User: The target is a ribonuclease inhibitor-like protein from Percomorphaceae, possibly one domain of it.

Target sequence: MEMKDLSVHQEIQEFLKSKNKSKKKLSEIHCSALAYTLQMSEEVLDQLDLDQYNTSREGKRRLIPAVRNCRKFRIPEPCGLSETHYEIVASALKSNPFHLTELDLRNNDIQYSSMEVLCSGLESPNCRLQTLRSEH

Starting nanobody, numbered sequentially: QVQLVESGGGLVQPRGSLRLSCAASGFTFSITRESWYRQAPGKEREMVSTIRIKDGSTNYSDSVKGRFTISRDNAKNTVYLHMNSLKPEDTAVYYCNALTVFGSPWGQGTQVTVSS

This is the structural model for those sequences.
């Protein structure tokens, strides 16, 4: 029996080139590698929808740093987001260059302390976010 | 929740002037930024102007710089777009948008028509 394993880097490159990203299964390691690769290369995805990725809740949390490397970012179901994750989102909202046009955080409860953190990002002069969806 | 209602659109002659209003109601304390967008027939909605609530700073698209002015009356929770030197290419539905921590609602839009 022959086993074929693609390197994590090769699999990330194939994923970035694929037209149907919704079918790709990603391990937690691949999620970390994808986020790192996007940040280092400064590549910008048209959309990153965490619900379309076949990965664990932890894998989805590992993708959050990629929020600054996409135009549309969605966390459509609860992923157990901590204040630290909202700090990452707020940092992206303050970033230059600014790429994000749409942020969808629906179905993620936001504590008051995290609201203040998110608000600081939204108030940034660099923030050119066009659409925010946050509560149902 | 924040609700936005635009008013002041209408038919105007070239080089004329018009003032649009966007009255906000509801949880208006949550608004961080208000914007005017416009959408001409067959085109994508485009940003016209923004104003940030905290420091009052403004931005304008290149197509309207020097002709349009955004301002805000904080007491009335109302943002204005003062449009001068209007051109036929300014014809569009103008939308108000607010960026809040709870979402980014839109108004229903108000039609501006500059006769050719």
């Amino acid at each position: 029996m022959e086993m074929k394993d693609l390197s994590v880097h090769q699999e990330i490159q194939e994923f970035l080139k694929s037209k149907n990203k919704s079918k790709k299964k990603l391990s937690e390691i691949h999620c970390s590698a994808l986020a790192y690769t996007l940040q280092m290369s400064e590549e910008v995805l048209d959309q990153l929808d965490l619900d379309q990725y076949n990965t664990s809740r932890e894998g989805k949390r590992r993708l959050i740093p990629a929020v600054r490397n996409c135009r549309k970012f969605r966390i459509p179901e609860p992923c157990g987001l901590s204040e630290t994750h909202y700090e990452i989102v707020a940092s992206a909202l303050k970033s230059n260059p600014f790429h994000l046009t749409e942020l969808d955080l629906r179905n993620n409860d936001i504590q008051y302390s995290s609201m203040e953190v998110l608000c600081s990002g939204l108030e940034s002069p660099n923030c050119r976010l066009q659409t925010l969806r946050s509560e149902h | 929740q924040v609700q936005l209602v635009e008013s002041g659109g209408g038919l105007v002659q070239p080089r004329g002037s018009l003032r649009l209003s966007c009255a906000a109601s509801g949880f208006t304390f949550s608004i961080t930024r208000e914007s005017w967008y416009r959408q001409a027939p067959g085109k994508e909605r485009e940003m016209v102007s923004t104003i940030r609530i905290k420091d009052g700073s403004t931005n304008y698209s290149d197509s309207v710089k020097g002709r349009f002015t955004i301002s805000r009356d904080n007491a009335k929770n109302t943002v204005y777009l003062h449009m001068n030197s209007l051109k036929p290419e300014d014809t569009a539905v103008y939308y108000c948008n607010a960026l809040t921590v709870f979402g980014s609602p839109w108004g229903q839009g108000t039609q501006v028509t500059v006769s050719s």

Reply: All the structures and binding outcomes here come from computation, not measurement.

User: After changing R to D at position 52 and T to W at position 100 of the nanobody, how well does it bind?

Reply: Probably far less well than before. R52 in CDR2 rests against target P125, while T100 in CDR3 only grazes target L122 and L132. The mutant has no reliable modelled pose. Aspartate may be repelled by nearby target E123, or tryptophan may be too bulky, but the effects cannot be separated.

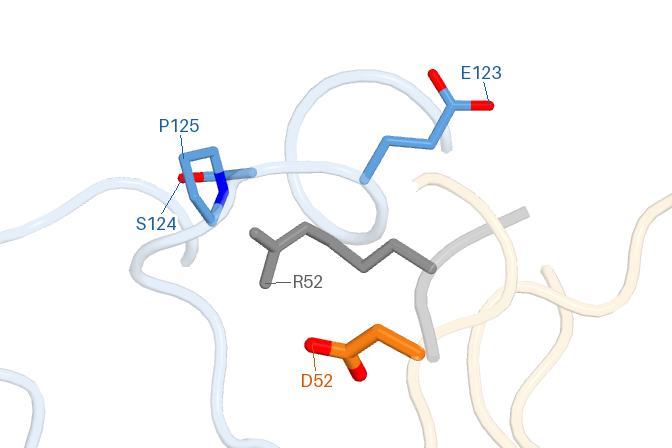
R to D at position 52 near target E123, S124 and P125, with the old side chain gray, the new one orange and target residues blue. These views use one predicted model apiece and draw its polar contacts as dashes; the text goes by what most predictions agree on, which may be fewer bonds.

User: Can I order R to I at position 52 without worrying about losing binding?

Reply: No, binding likely drops. Isoleucine packs against target E123 instead of P125, and binder R33 loses its hydrogen bond to the target L129 backbone. New packing by binder T32, R33 and L99 apparently does not compensate. The starting design remains the current lead.

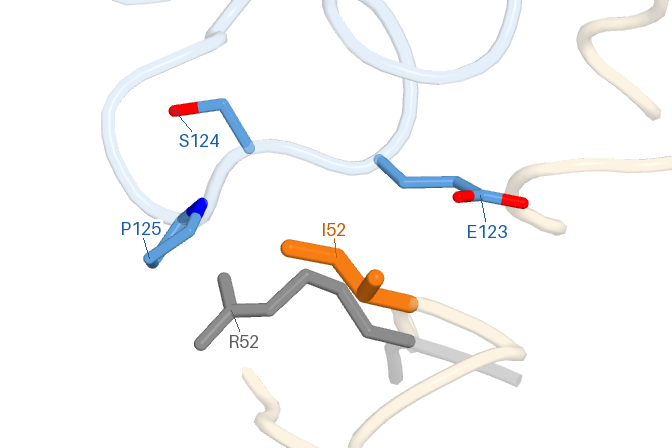
R to I at position 52, beside target E123, S124 and P125.

User: Should L to W at position 99 with F to D at position 102 be considered a gain-of-binding mutant?

Reply: No, it is predicted to lose a great deal of binding. These CDR3 residues cover hydrophobic parts of the target, L99 on L122 and F102 on M115. No dependable pose emerges for the mutant, so crowding by tryptophan and a misplaced charge are both only possibilities.

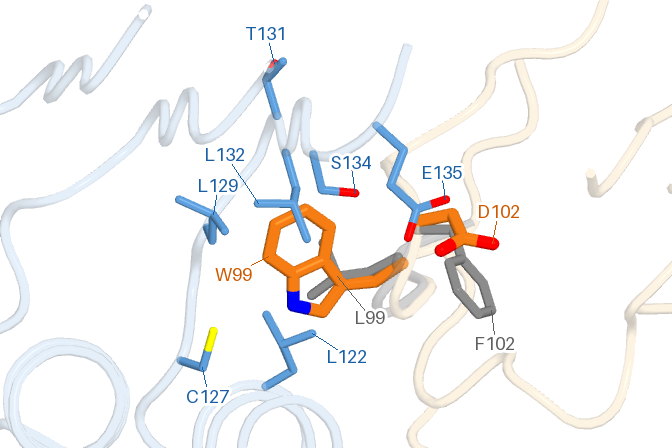
L to W at position 99 and F to D at position 102, overlaid on the earlier pose near target L122, L132 and S134.

User: Does L to V at position 99 with S to F at position 104 tend to improve or spoil binding?

Reply: The prediction is that it spoils it badly. S104 in CDR3 lies against target T131 and hydrogen bonds to the L132 backbone. A phenyl ring may not fit so close to that strand, and valine may fall short of target L122. With no trustworthy pose, neither substitution can be singled out.

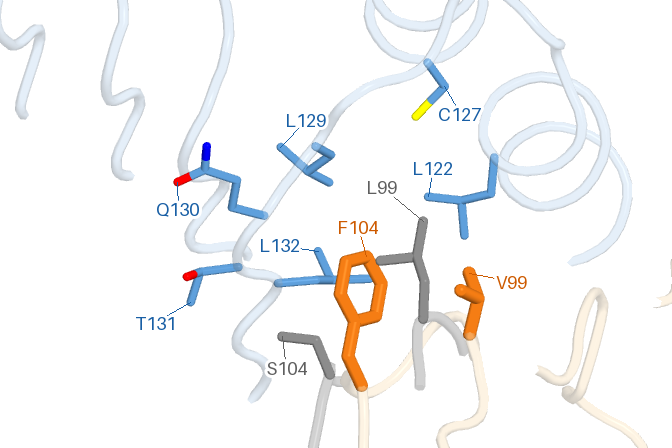
L to V at position 99 and S to F at position 104, near target L122, T131 and L132.

User: How well does the nanobody bind after R to Q at position 33 and S to T at position 104?

Reply: Probably less well than before. R33 in CDR1 hydrogen bonds to the backbone of target C127 and L129 and packs against R128, whereas glutamine keeps only the C127 bond. T104 adds packing with target L132 but loses the backbone-to-backbone bond to it. This mutant alone cannot show which change matters.

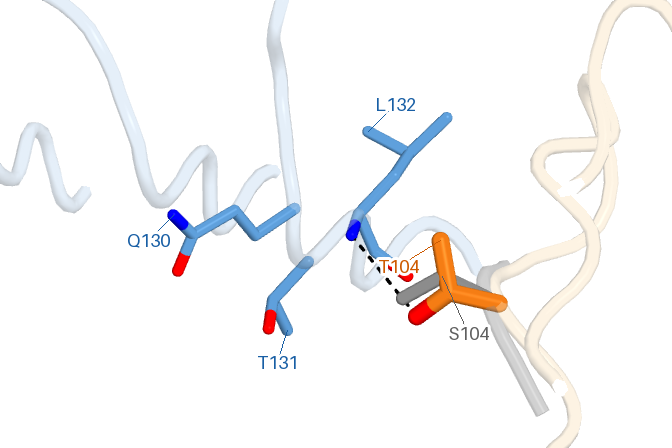
S to T at position 104, beside target Q130, T131 and L132.

User: Can I order R to P at position 33 and expect to keep binding?

Reply: No, binding likely drops sharply, and the mutant cannot be placed on the target with confidence. Proline cannot donate arginine's hydrogen bonds to target C127 and L129, and its ring may also distort the CDR1 backbone.

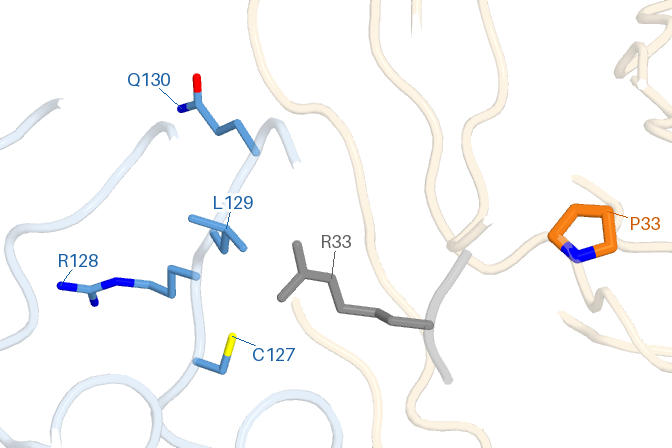
R to P at position 33, overlaid on the earlier pose near target C127, R128 and L129.

User: Is F to L at position 102 a gain-of-binding substitution?

Reply: No, it is predicted to be neutral. Leucine gives up the packing against target M115 but keeps the backbone hydrogen bond to target S134. The ring's contact seems dispensable, and the current lead is unchanged.

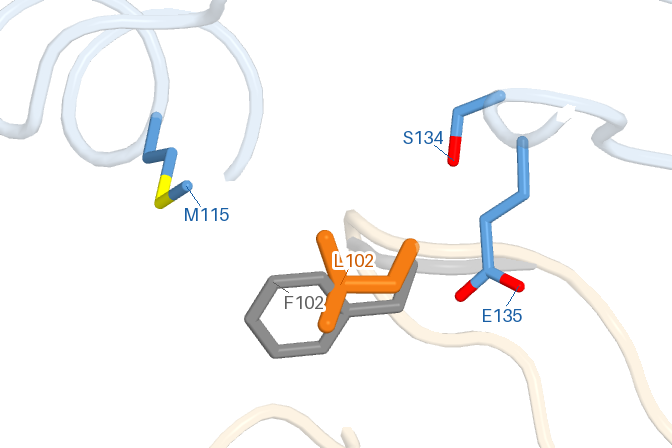
F to L at position 102, near target M115, S134 and E135.

User: Would S to Q at position 104 improve or spoil binding?

Reply: It is expected to spoil it. Glutamine hydrogen bonds to the backbone of target Q130 and L132, but the T131 packing and the backbone-to-backbone bond with L132 disappear. Binder L99 also shifts from target L122 to L132. The longer side chain may push CDR3 out of its close fit.

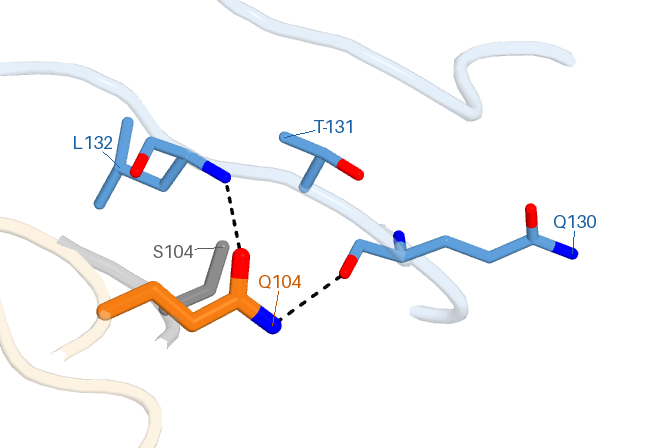
S to Q at position 104, beside target Q130, T131 and L132.

User: After S to T at position 104 alone, how well does it bind?

Reply: Probably better than before. Threonine keeps serine's contacts and adds packing against target L132, plausibly through its extra methyl group. Binder R52 also gains a hydrogen bond to the target L122 backbone. This mutant becomes the current lead, and it suggests that glutamine at position 33 was the liability in the earlier pair.

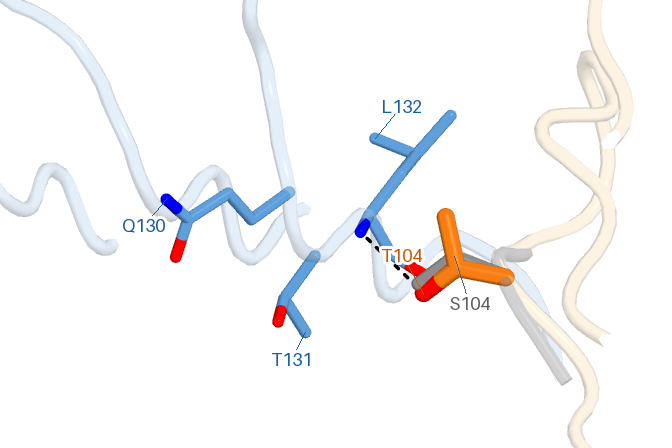
S to T at position 104, with target Q130, T131 and L132.

User: Can I add V to I at position 101 and G to S at position 103 without risking binding?

Reply: No, binding likely drops. V101 in CDR3 nestles against M115, L118 and L122 on the target helix. Isoleucine keeps L122 and reaches C119, but loses the other two. Position 103 hardly meets the target with either residue. A poorer fit on the helix is plausible, though serine could also restrict the loop.

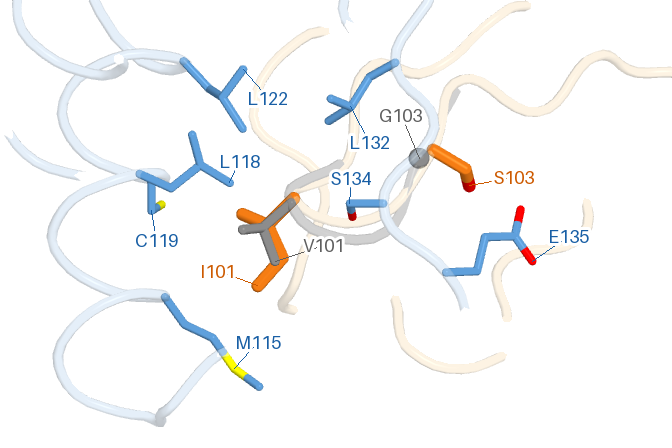
V to I at position 101 and G to S at position 103, near target M115, L118, L122 and L132.

User: Does F to Y at position 102 count as a gain of binding?

Reply: No, the modelled effect is neutral. Tyrosine still packs against target M115, but loses the contact with E135 and the backbone bond to S134 that F102 has in the current lead. Like leucine, it suggests a tolerant position, so F102 stays.

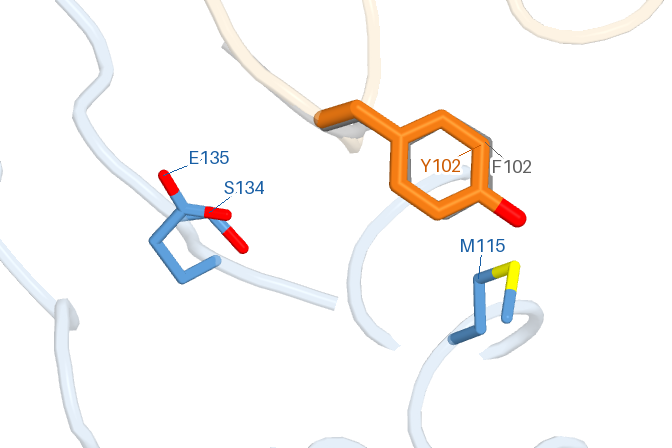
F to Y at position 102, near target M115, S134 and E135.

User: Does T to R at position 100 tend to help or harm binding?

Reply: It is predicted to harm it severely. Both residues only brush target L122 and L132, so direct contacts explain little. Elsewhere, binder T104 loses its packing with target L132, and binder R52 its bond to L122. A long, charged side chain beside these leucines may unsettle CDR3.

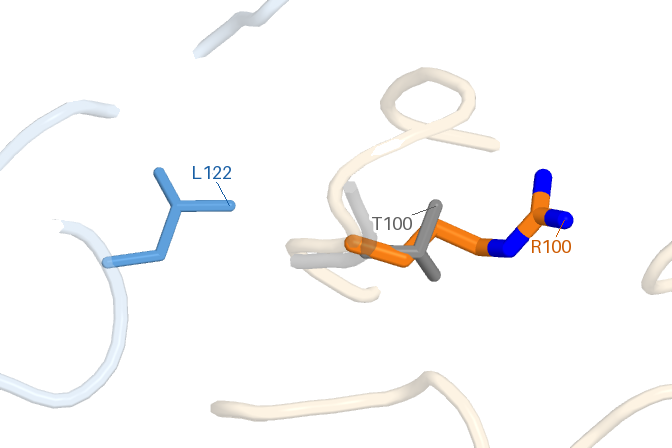
T to R at position 100, near target L122.

User: How well does it bind after T to G at position 32?

Reply: Probably far less well. T32 in CDR1 packs against target L122 and E123, which glycine scarcely reaches. Binder K54 loses its salt bridge to E123, and binder V101 its packing with L122. Threonine seems to help seat several loops on the helix, so it stays.

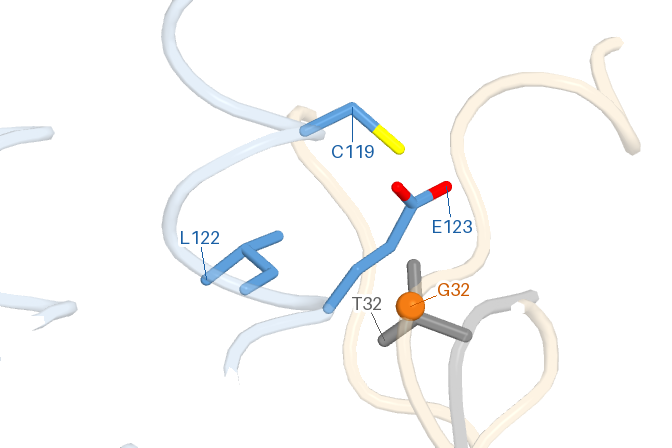
T to G at position 32, near target C119, L122 and E123.

User: Can I order R to K at position 52 without losing binding?

Reply: No, binding likely drops. In the current lead, R52 hydrogen bonds to the backbone of target L122, S124 and C127 and packs against P125. Lysine keeps only the S124 bond. Positive charge alone seems insufficient, and arginine's broad, flat tip may suit this loop better.

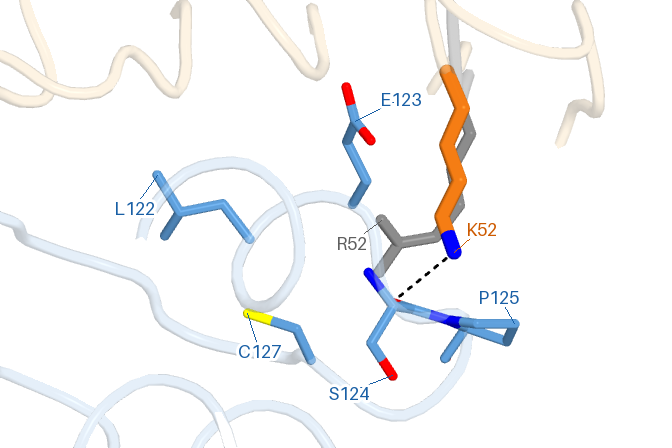
R to K at position 52, near target L122, S124, P125 and C127.

User: Is F to S at position 29 with N to Q at position 97 a gain-of-binding mutant?

Reply: Yes, it is predicted to gain binding. Position 29 in CDR1 has no lasting target contact either way. In CDR3, N97 has none either, but the longer glutamine hydrogen bonds to the target Q130 backbone. That bond may explain the gain, though an indirect effect of S29 cannot be excluded. Both substitutions enter the current lead.

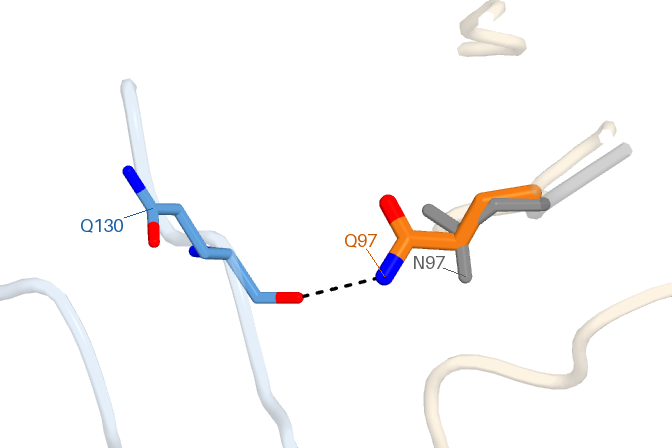
N to Q at position 97, beside target Q130.

User: Does R to W at position 33 tend to improve or spoil binding?

Reply: It is expected to improve it. Arginine's hydrogen bonds to the backbone of target C127 and L129 give way to a bond to the L122 backbone and packing against P125. Binder R52 loses its bonds to target L122 and S124. Tryptophan's broad ring and hydrogen bond donor, a combination glutamine and proline lack, seem to outweigh those losses. This mutant becomes the current lead.

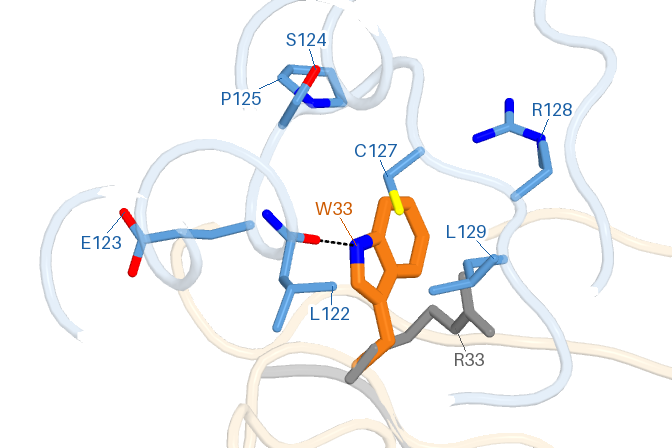
R to W at position 33, near target L122, P125, C127 and L129.

User: Which design is best overall, and what does this target want?

Reply: The best carries F to S at position 29, R to W at position 33, N to Q at position 97 and S to T at position 104. It has a confidently modelled interface and is predicted to bind far better than the starting nanobody.

Final sequence: QVQLVESGGGLVQPRGSLRLSCAASGFTSSITWESWYRQAPGKEREMVSTIRIKDGSTNYSDSVKGRFTISRDNAKNTVYLHMNSLKPEDTAVYYCQALTVFGTPWGQGTQVTVSS

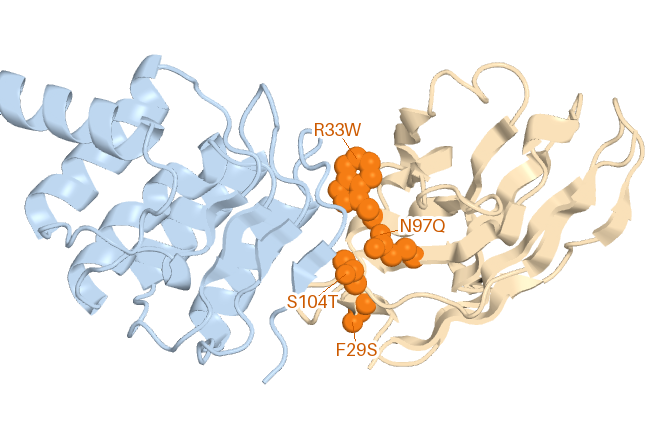
The final complex, with the target pale blue, the binder pale orange and the changed side chains as orange spheres.

The predictions favor covering the target helix at M115, L118 and L122 with compact side chains: binder T32, L99 and V101. Binder K54 pairs with target E123. Around target P125, they favor large, flat groups that both pack and donate hydrogen bonds to the backbone, namely binder W33 and R52. Along target Q130 to L132, they favor a small threonine at binder position 104 that preserves backbone pairing, and possibly glutamine's reach at 97. Binder position 102 tolerates F, L or Y.

They disfavor glycine at binder position 32, proline or glutamine at 33, isoleucine or lysine at 52, arginine at 100 and glutamine at 104. The other unfavorable substitutions appear only in pairs, so their individual costs remain uncertain.